# Nanobody mutations against dynein light chain

The target was a eukaryotic dynein light chain.

Target sequence: MTSPPPSKKVVIKASDIPEHMQQEAINVAISALEKHKILRDVAAFIKTEFDRKYSPTWHCVVGRSFGSYVTYETRRFTYFYVGPAAVLLFKAG

Starting nanobody, numbered sequentially rather than by an antibody scheme: QLQLVESGGGLVQAGGSMRLSCAASRNIGSYEVGWHRQAPGKQRELVAKILSRYPNYADSVKGRFTISRDNTKNTVYLQMNSLKVEDTAVYYCAAFNYVNQERYWGQGTQVTVSS

Computed backbone of the complex, before any changes:
């Protein structure tokens, strides 16, 4: 094999967040999914990293399929997939 | 187009150290970057990769190898310590973008560890 198996694809579904923060959300989510088997732990990892780096209070939901409608701070919202995992990340409160 | 050029390979005695470099032709900050190796008669295998500040290593190199990147220089490094004869291989730099699924490879640099 001359290359590794295909990696999970990231698809951004909705984004109202600075580009550098969008990229950080993607990076943190990929790392969290590699480290944790339980989706609640994935969400906790992402939320905690964003609280630390960009100040509280962030909220994160990770799952396979869900609807959402949330009120968020302007320019502090992103919703994207990492493979089959949907990630909702936003700041409110 | 992203071009990757490896350097720093060569001959080193077992127990020694070597640092590989991979220069990218443009900004690679959004890429997962890493090193793979292929020994004679074997399949290419992942050695180390890094996404942002999150590195991952093959079990066979943990504690001996360190991957790092300098985005201001568009360069990725592999510090290889406590080298073993079984580390002998061609080492390839790779970059991967999760959004567009693009993957790029360098031409490889030979690392030979002599006993």
């Amino acid at each position: 094999m001359t290359s590794p198996p295909p990696s999970k694809k990231v698809v951004i579904k909705a984004s109202d967040i600075p580009e550098h923060m969008q990229q950080e959300a993607i990076n943190v989510a990929i790392s969290a999914l590699e480290k944790h088997k339980i989706l609640r732990d994935v969400a906790a990892f992402i939320k905690t990293e964003f609280d630390r780096k960009y100040s509280p209070t962030w909220h994160c939901v990770v799952g396979r399929s869900f609807g959402s409608y949330v009120t968020y701070e302007t320019r502090r919202f992103t919703y994207f997939y990492v493979g089959p995992a949907a990630v909702l990340l936003f700041k409110a409160g | 187009q992203l071009q990757l050029v490896e350097s720093g390979g060569g001959l080193v005695q077992a127990g020694g150290s070597m640092r590989l470099s991979c220069a990218a032709s443009r900004n690679i900050g959004s890429y997962e970057v890493g090193w793979h190796r292929q020994a004679p008669g074997k399949q290419r295998e992942l050695v180390a990769k890094i996404l942002s500040r999150y590195p991952n290593y093959a079990d066979s190199v943990k504690g001996r190898f360190t991957i790092s990147r300098d985005n201001t220089k568009n360069t990725v490094y592999l510090q290889m310590n406590s080298l073993k004869v079984e580390d002998t291989a061609v080492y390839y730099c790779a970059a991967f973008n999760y959004v567009n699924q693009e993957r790029y490879w360098g031409q490889g640099t030979q690392v030979t560890v002599s006993s």

All structures were computed, and every effect came from comparing predicted interfaces, not from measurement.

## Y31L and F96Y

Together, Y31L and F96Y were predicted to reduce affinity relative to the starting design. Binder position 31, in CDR1, had no stable target contact as tyrosine or leucine, and either ring at position 96, in CDR3, lay against target S7. The contacts did not explain the loss, and neither mutation was kept.

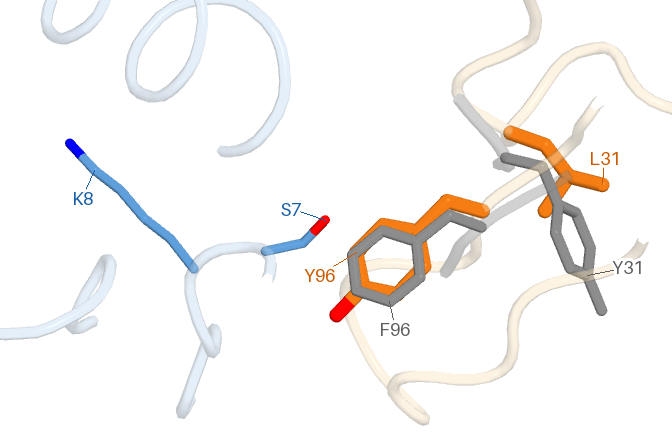
F96Y and Y31L with target S7 and K8, showing old side chains in gray, new ones in orange and target residues in blue. In every panel, a dashed line is a polar contact in that particular model; the text follows the consensus of the predictions, so the two can differ.

## S30Q

In silico, the affinity of the S30Q candidate was on par with the starting design. Serine at this CDR1 position rested against target Q23, and the longer glutamine did the same without finding another partner. Serine stayed.

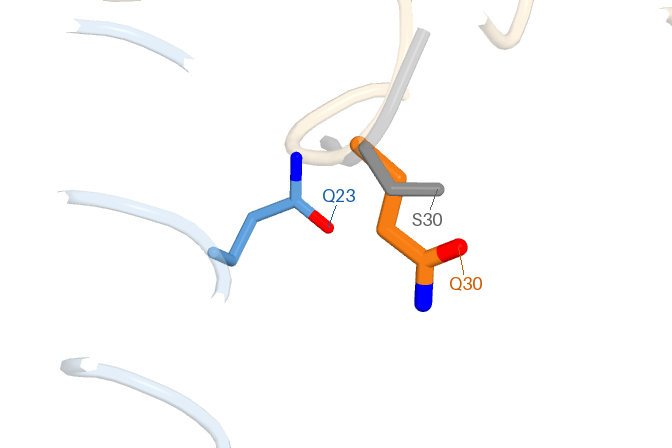
S30Q beside target Q23.

## R53Q and N56Y

The CDR2 mutations R53Q and N56Y made little difference to predicted complex formation and were not adopted. Binder R53 had formed a salt bridge with target E49 while lying near the positive target R52. Glutamine only grazed that patch, removing an attraction and a repulsion that may have offset each other. Binder position 56 lost its hydrogen bond to target E34, and binder S30 came away from target Q23.

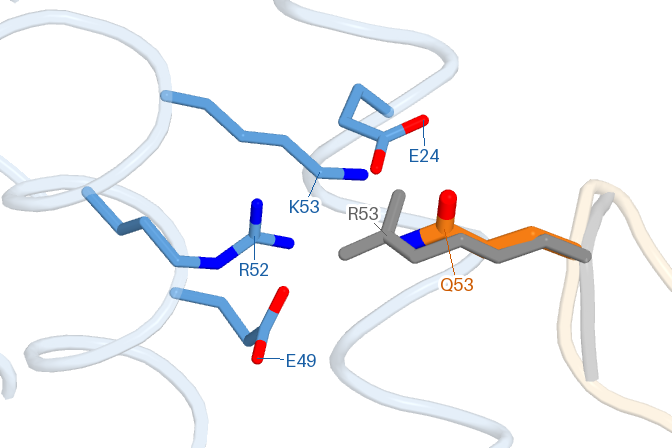
R53Q with target E24, E49, R52 and K53.

## F96Y and V99I

With F96Y and V99I, both in CDR3, modelled recognition of the target was about equal to that of the starting design, which remained the best so far. Binder Y96 added hydrogen bonds to the backbone of target S7 and K8, and isoleucine met target I26 as valine had. The new hydrogen bonds brought no evident net benefit.

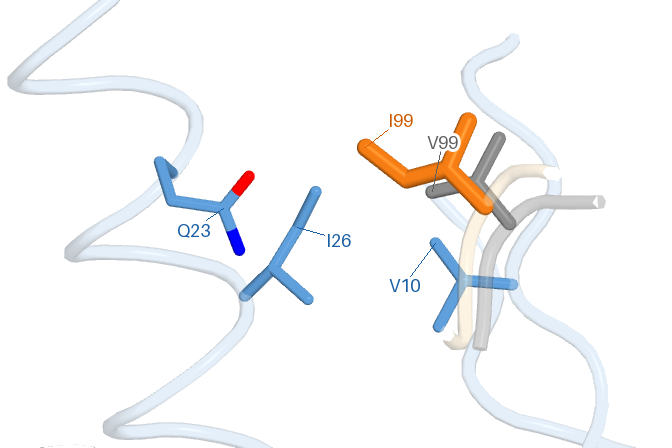
V99I with target V10, Q23 and I26.

## Y54T and Q101Y

The candidate with Y54T and Q101Y was dropped, as it was predicted to bind worse. In CDR2, Y54 had lain against target S31 and F45, whereas the short threonine reached only S31. In CDR3, Y101 turned a glancing contact into packing with target P6 and a hydrogen bond to the target K8 backbone. The nanobody also shifted: its L51 gained a backbone hydrogen bond to target S31, and its F96 left target S7. Lost aromatic packing was a plausible cause, though not an isolated one.

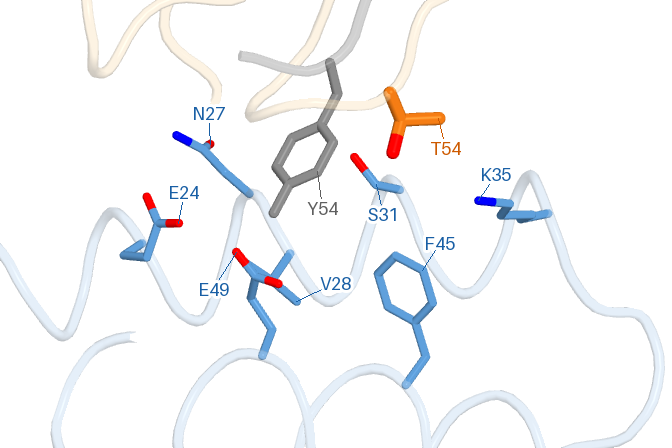
Y54T with nearby target residues, including S31, K35, F45 and E49.

## Y54G and R103K

Set against the starting design, the predicted affinity of the Y54G and R103K candidate came out far behind, and it was discarded. Previously, binder Y54 had contacted target S31 and F45, and R103 in CDR3 had contacted target P4. The candidate could not be placed reliably, so its contacts were unknown. Removing the ring again looked the likelier cause, since lysine preserved the charge at position 103.

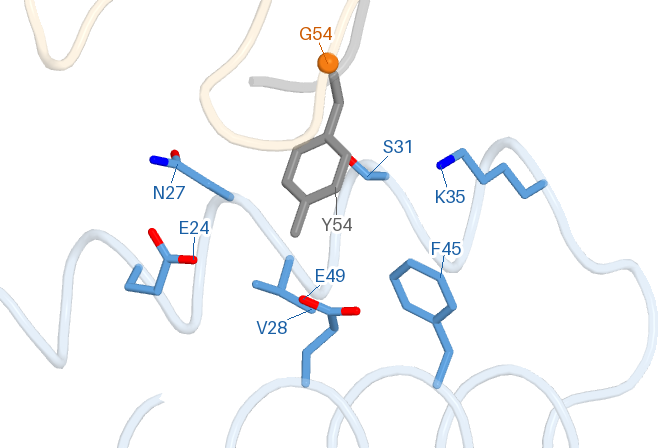
Y54G laid onto the earlier design's pose, with target residues including S31 and F45.

## N56T and V99I

N56T with V99I was an affinity-enhancing change in the predicted complex, and this candidate became the best design so far. Binder I99 reached target Q23 as well as I26, while T56 gave up asparagine's hydrogen bond and only brushed target E34. Isoleucine's extra carbon may have improved the fit, but V99I had brought no gain alongside F96Y, so neither mutation could be credited alone.

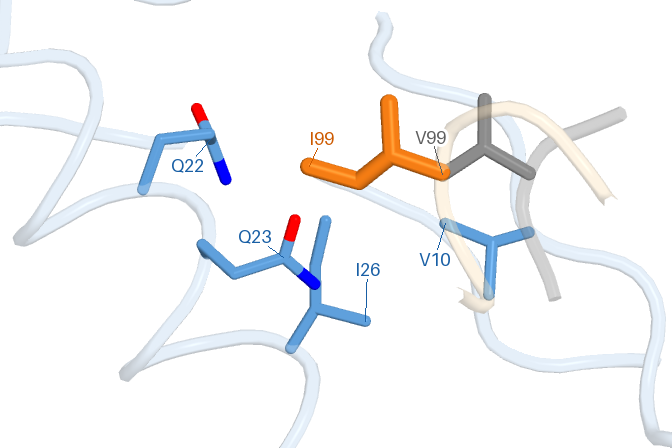
V99I with target V10, Q22, Q23 and I26.

## S30G and N100K

With S30G and N100K added, computed affinity improved over the best design so far, and both were carried forward. Binder G30 kept a backbone hydrogen bond to target N27 but lost serine's packing against target Q23. Position 100, in CDR3, had no lasting contact before or after. The contacts left the gain unexplained; glycine's backbone freedom or lysine's charge might have contributed.

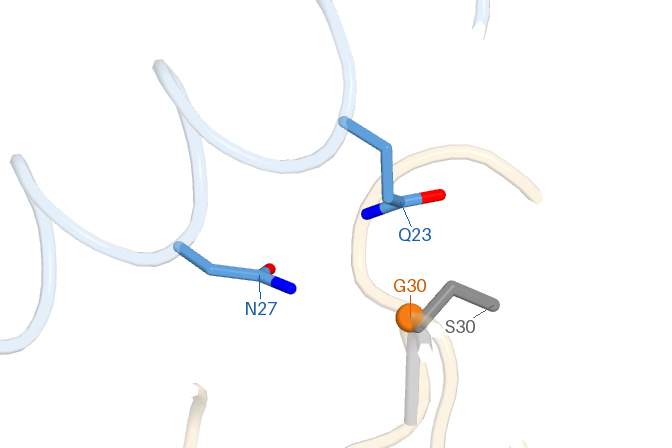
S30G with target Q23 and N27.

## K49N

The consequence of K49N for predicted complex formation was a large loss, so lysine stayed. This CDR2 residue had formed a salt bridge with target E34, and the shorter, neutral asparagine found no consistent partner. Binder E32 also ceased to sit near the like-charged target E34, but any relief evidently fell short. As a lone mutation, K49N pointed to the salt bridge as an anchor.

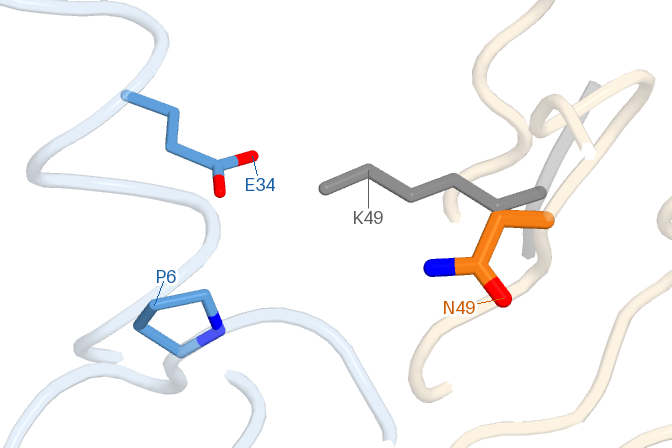
K49N with target P6 and E34.

## R53Y and Y98W

In the R53Y and Y98W candidate, predicted recognition was far poorer than in the best design so far, and neither was retained. Binder Y53 lost arginine's salt bridge to target E49 and its packing against target E49 and R52. In CDR3, W98 kept tyrosine's contact with target I30, added target P6, V10 and I26, and hydrogen bonded to target Q23 and N27.

Nearby, binder I99 moved from target I26 to E19 and Q22, and binder Q101 bonded to the target V10 backbone. The lost salt bridge, or displacement of I99 by the bulky tryptophan, may have outweighed the added contacts.

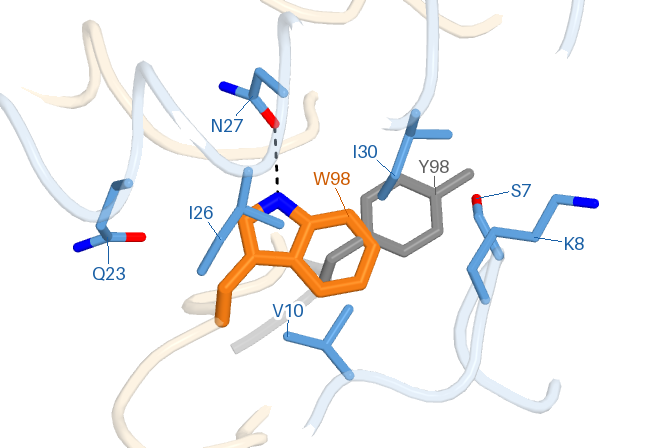
Y98W with target residues including V10, Q23, I26, N27 and I30.

## S52R and T56N

S52R with the reversion T56N was a candidate to drop, expected to bind far worse. In CDR2, serine's hydrogen bond to target E24 gave way to an arginine that lay across target E24, N27 and V28 and formed salt bridges with E24 and E49. However, binder R53 lost its packing with target R52, and binder Y54 lost its packing with target K35 and E49, suggesting that arginine crowded its neighbours. Binder position 56 only skimmed target E34 either way.

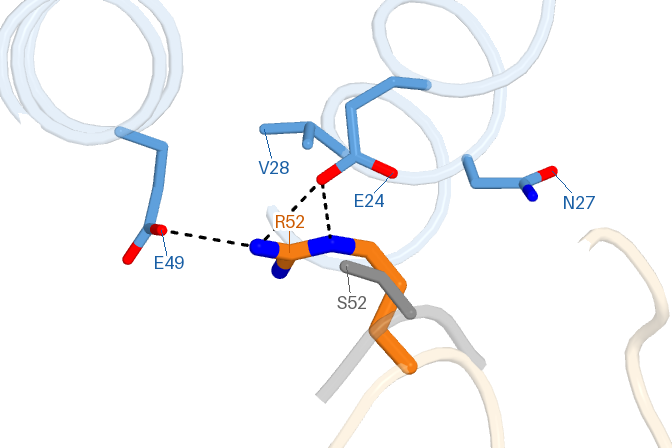
S52R with target E24, N27, V28 and E49.

## Y54F

The predicted affinity of the Y54F candidate came out ahead, making it the best design so far. Phenylalanine preserved the ring's contacts with target S31, K35, F45 and E49 and lost only the hydrogen bond to E49. Partly burying a hydroxyl can cost more in lost hydration than its hydrogen bond repays, which may be why the plain ring suited this helical surface.

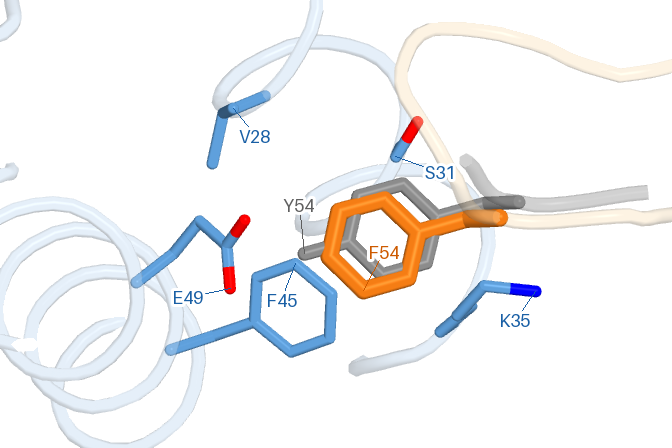
Y54F with target V28, S31, K35, F45 and E49.

## R103I

R103I was an affinity-neutral change in the modelled complex and was not kept. Arginine had only skirted target S3 through P6. Isoleucine settled against target M1, while binder F96 lost its contact with target P6, apparently an even trade along the target's N-terminal stretch.

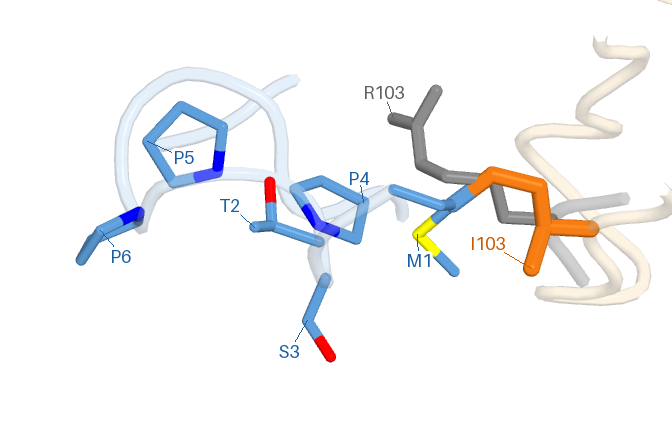
R103I with target M1 through P6.

## F54Y and I99T

In silico, affinity declined sharply with F54Y and I99T, leaving the best design so far unchanged. Binder Y54 regained its hydrogen bond to target E49, and T99 exchanged packing against target Q23 and I26 for a hydrogen bond to Q23. Tyrosine had already fared worse than phenylalanine, and losing the hydrophobic contact with target I26 probably added to the cost.

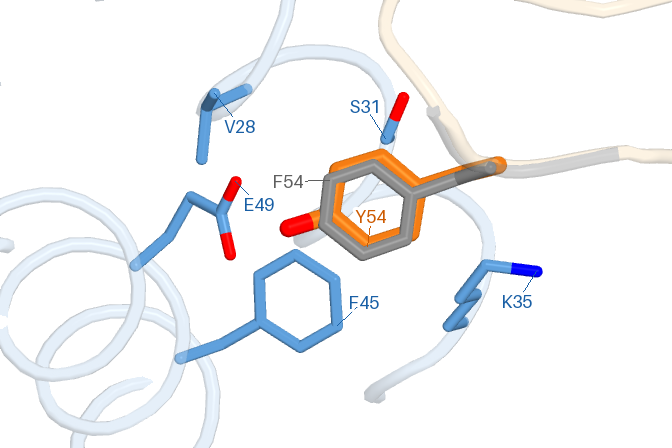
F54Y with target V28, S31, K35, F45 and E49.

## S52L and R103Y

S52L with R103Y brought a large loss in predicted complex formation, and both were set aside. Binder L52 replaced the hydrogen bond to target E24 with packing against target E24, N27 and V28, and binder Y103 met target P4. Binder R53 lost its packing with target E49 and R52, and binder F96 left target P6. As with arginine, bulk at position 52 seemed to disturb CDR2, although neither substitution was tested alone.

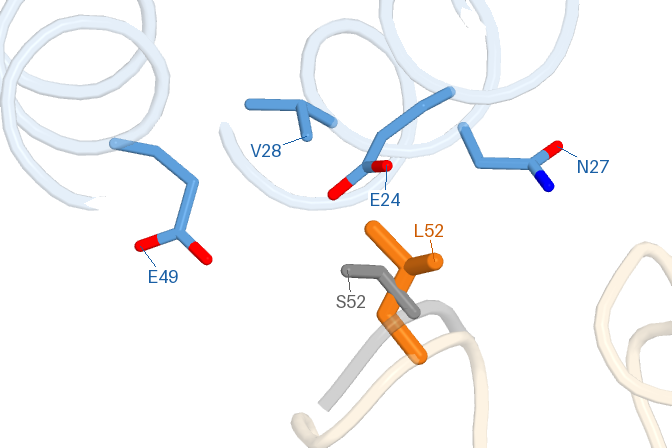
S52L with target E24, N27, V28 and E49.

## F54Y and R103A

With F54Y and R103A, modelled recognition was much poorer than in the best design so far, and the pair was rejected. Binder Y54 hydrogen bonded to target E49 and touched V28 but stopped packing against target K35 and E49, while binder A103 lay against target P4. Binder G30 lost its bond to target N27, and binder R53 lost its packing. New contacts from binder S52, T56 and Y98 evidently did not compensate.

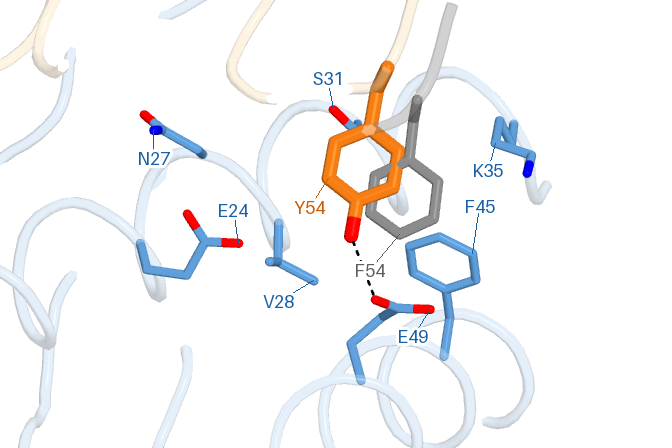
F54Y with target residues including V28, S31, K35, F45 and E49.

## S30G, Y54F, N56T, V99I and N100K combined

The best design overall carried these five mutations and was predicted to bind far better than the starting nanobody, with a confidently modelled interface.

Final sequence: QLQLVESGGGLVQAGGSMRLSCAASRNIGGYEVGWHRQAPGKQRELVAKILSRFPTYADSVKGRFTISRDNTKNTVYLQMNSLKVEDTAVYYCAAFNYIKQERYWGQGTQVTVSS

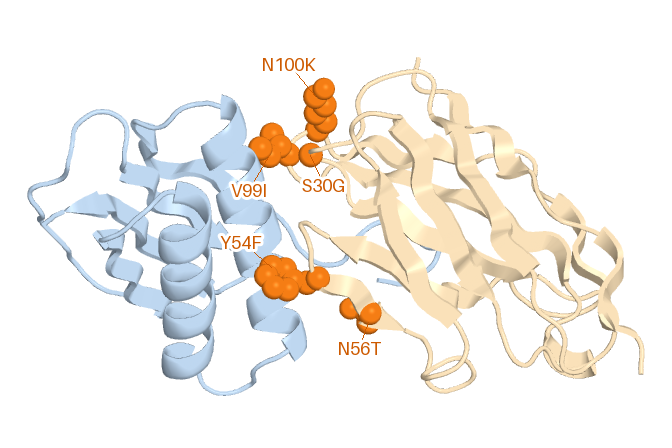
The final complex, with the target in pale blue, the binder in pale orange and side chains that differ from the start as orange spheres.

In CDR2, the predictions favored a lysine at 49 paired with target E34, and an aromatic ring at 54, preferably phenylalanine, against target S31, K35, F45 and E49. Less directly, they favored a small hydrogen-bonding residue at binder position 52 facing target E24, and a hydrophobic residue at 99 against target I26. Binder R53 by target E49 and binder Y98 on target I30 also contributed contacts, while binder G30, T56 and K100 were supported only as members of mutation pairs.

The predictions disfavored removing the charge at binder position 49 and, on paired evidence, shrinking 54, enlarging 52 or making 99 polar. Extra hydrogen bonds or a wider footprint did not reliably improve predicted binding, especially where neighbouring residues lost their packing.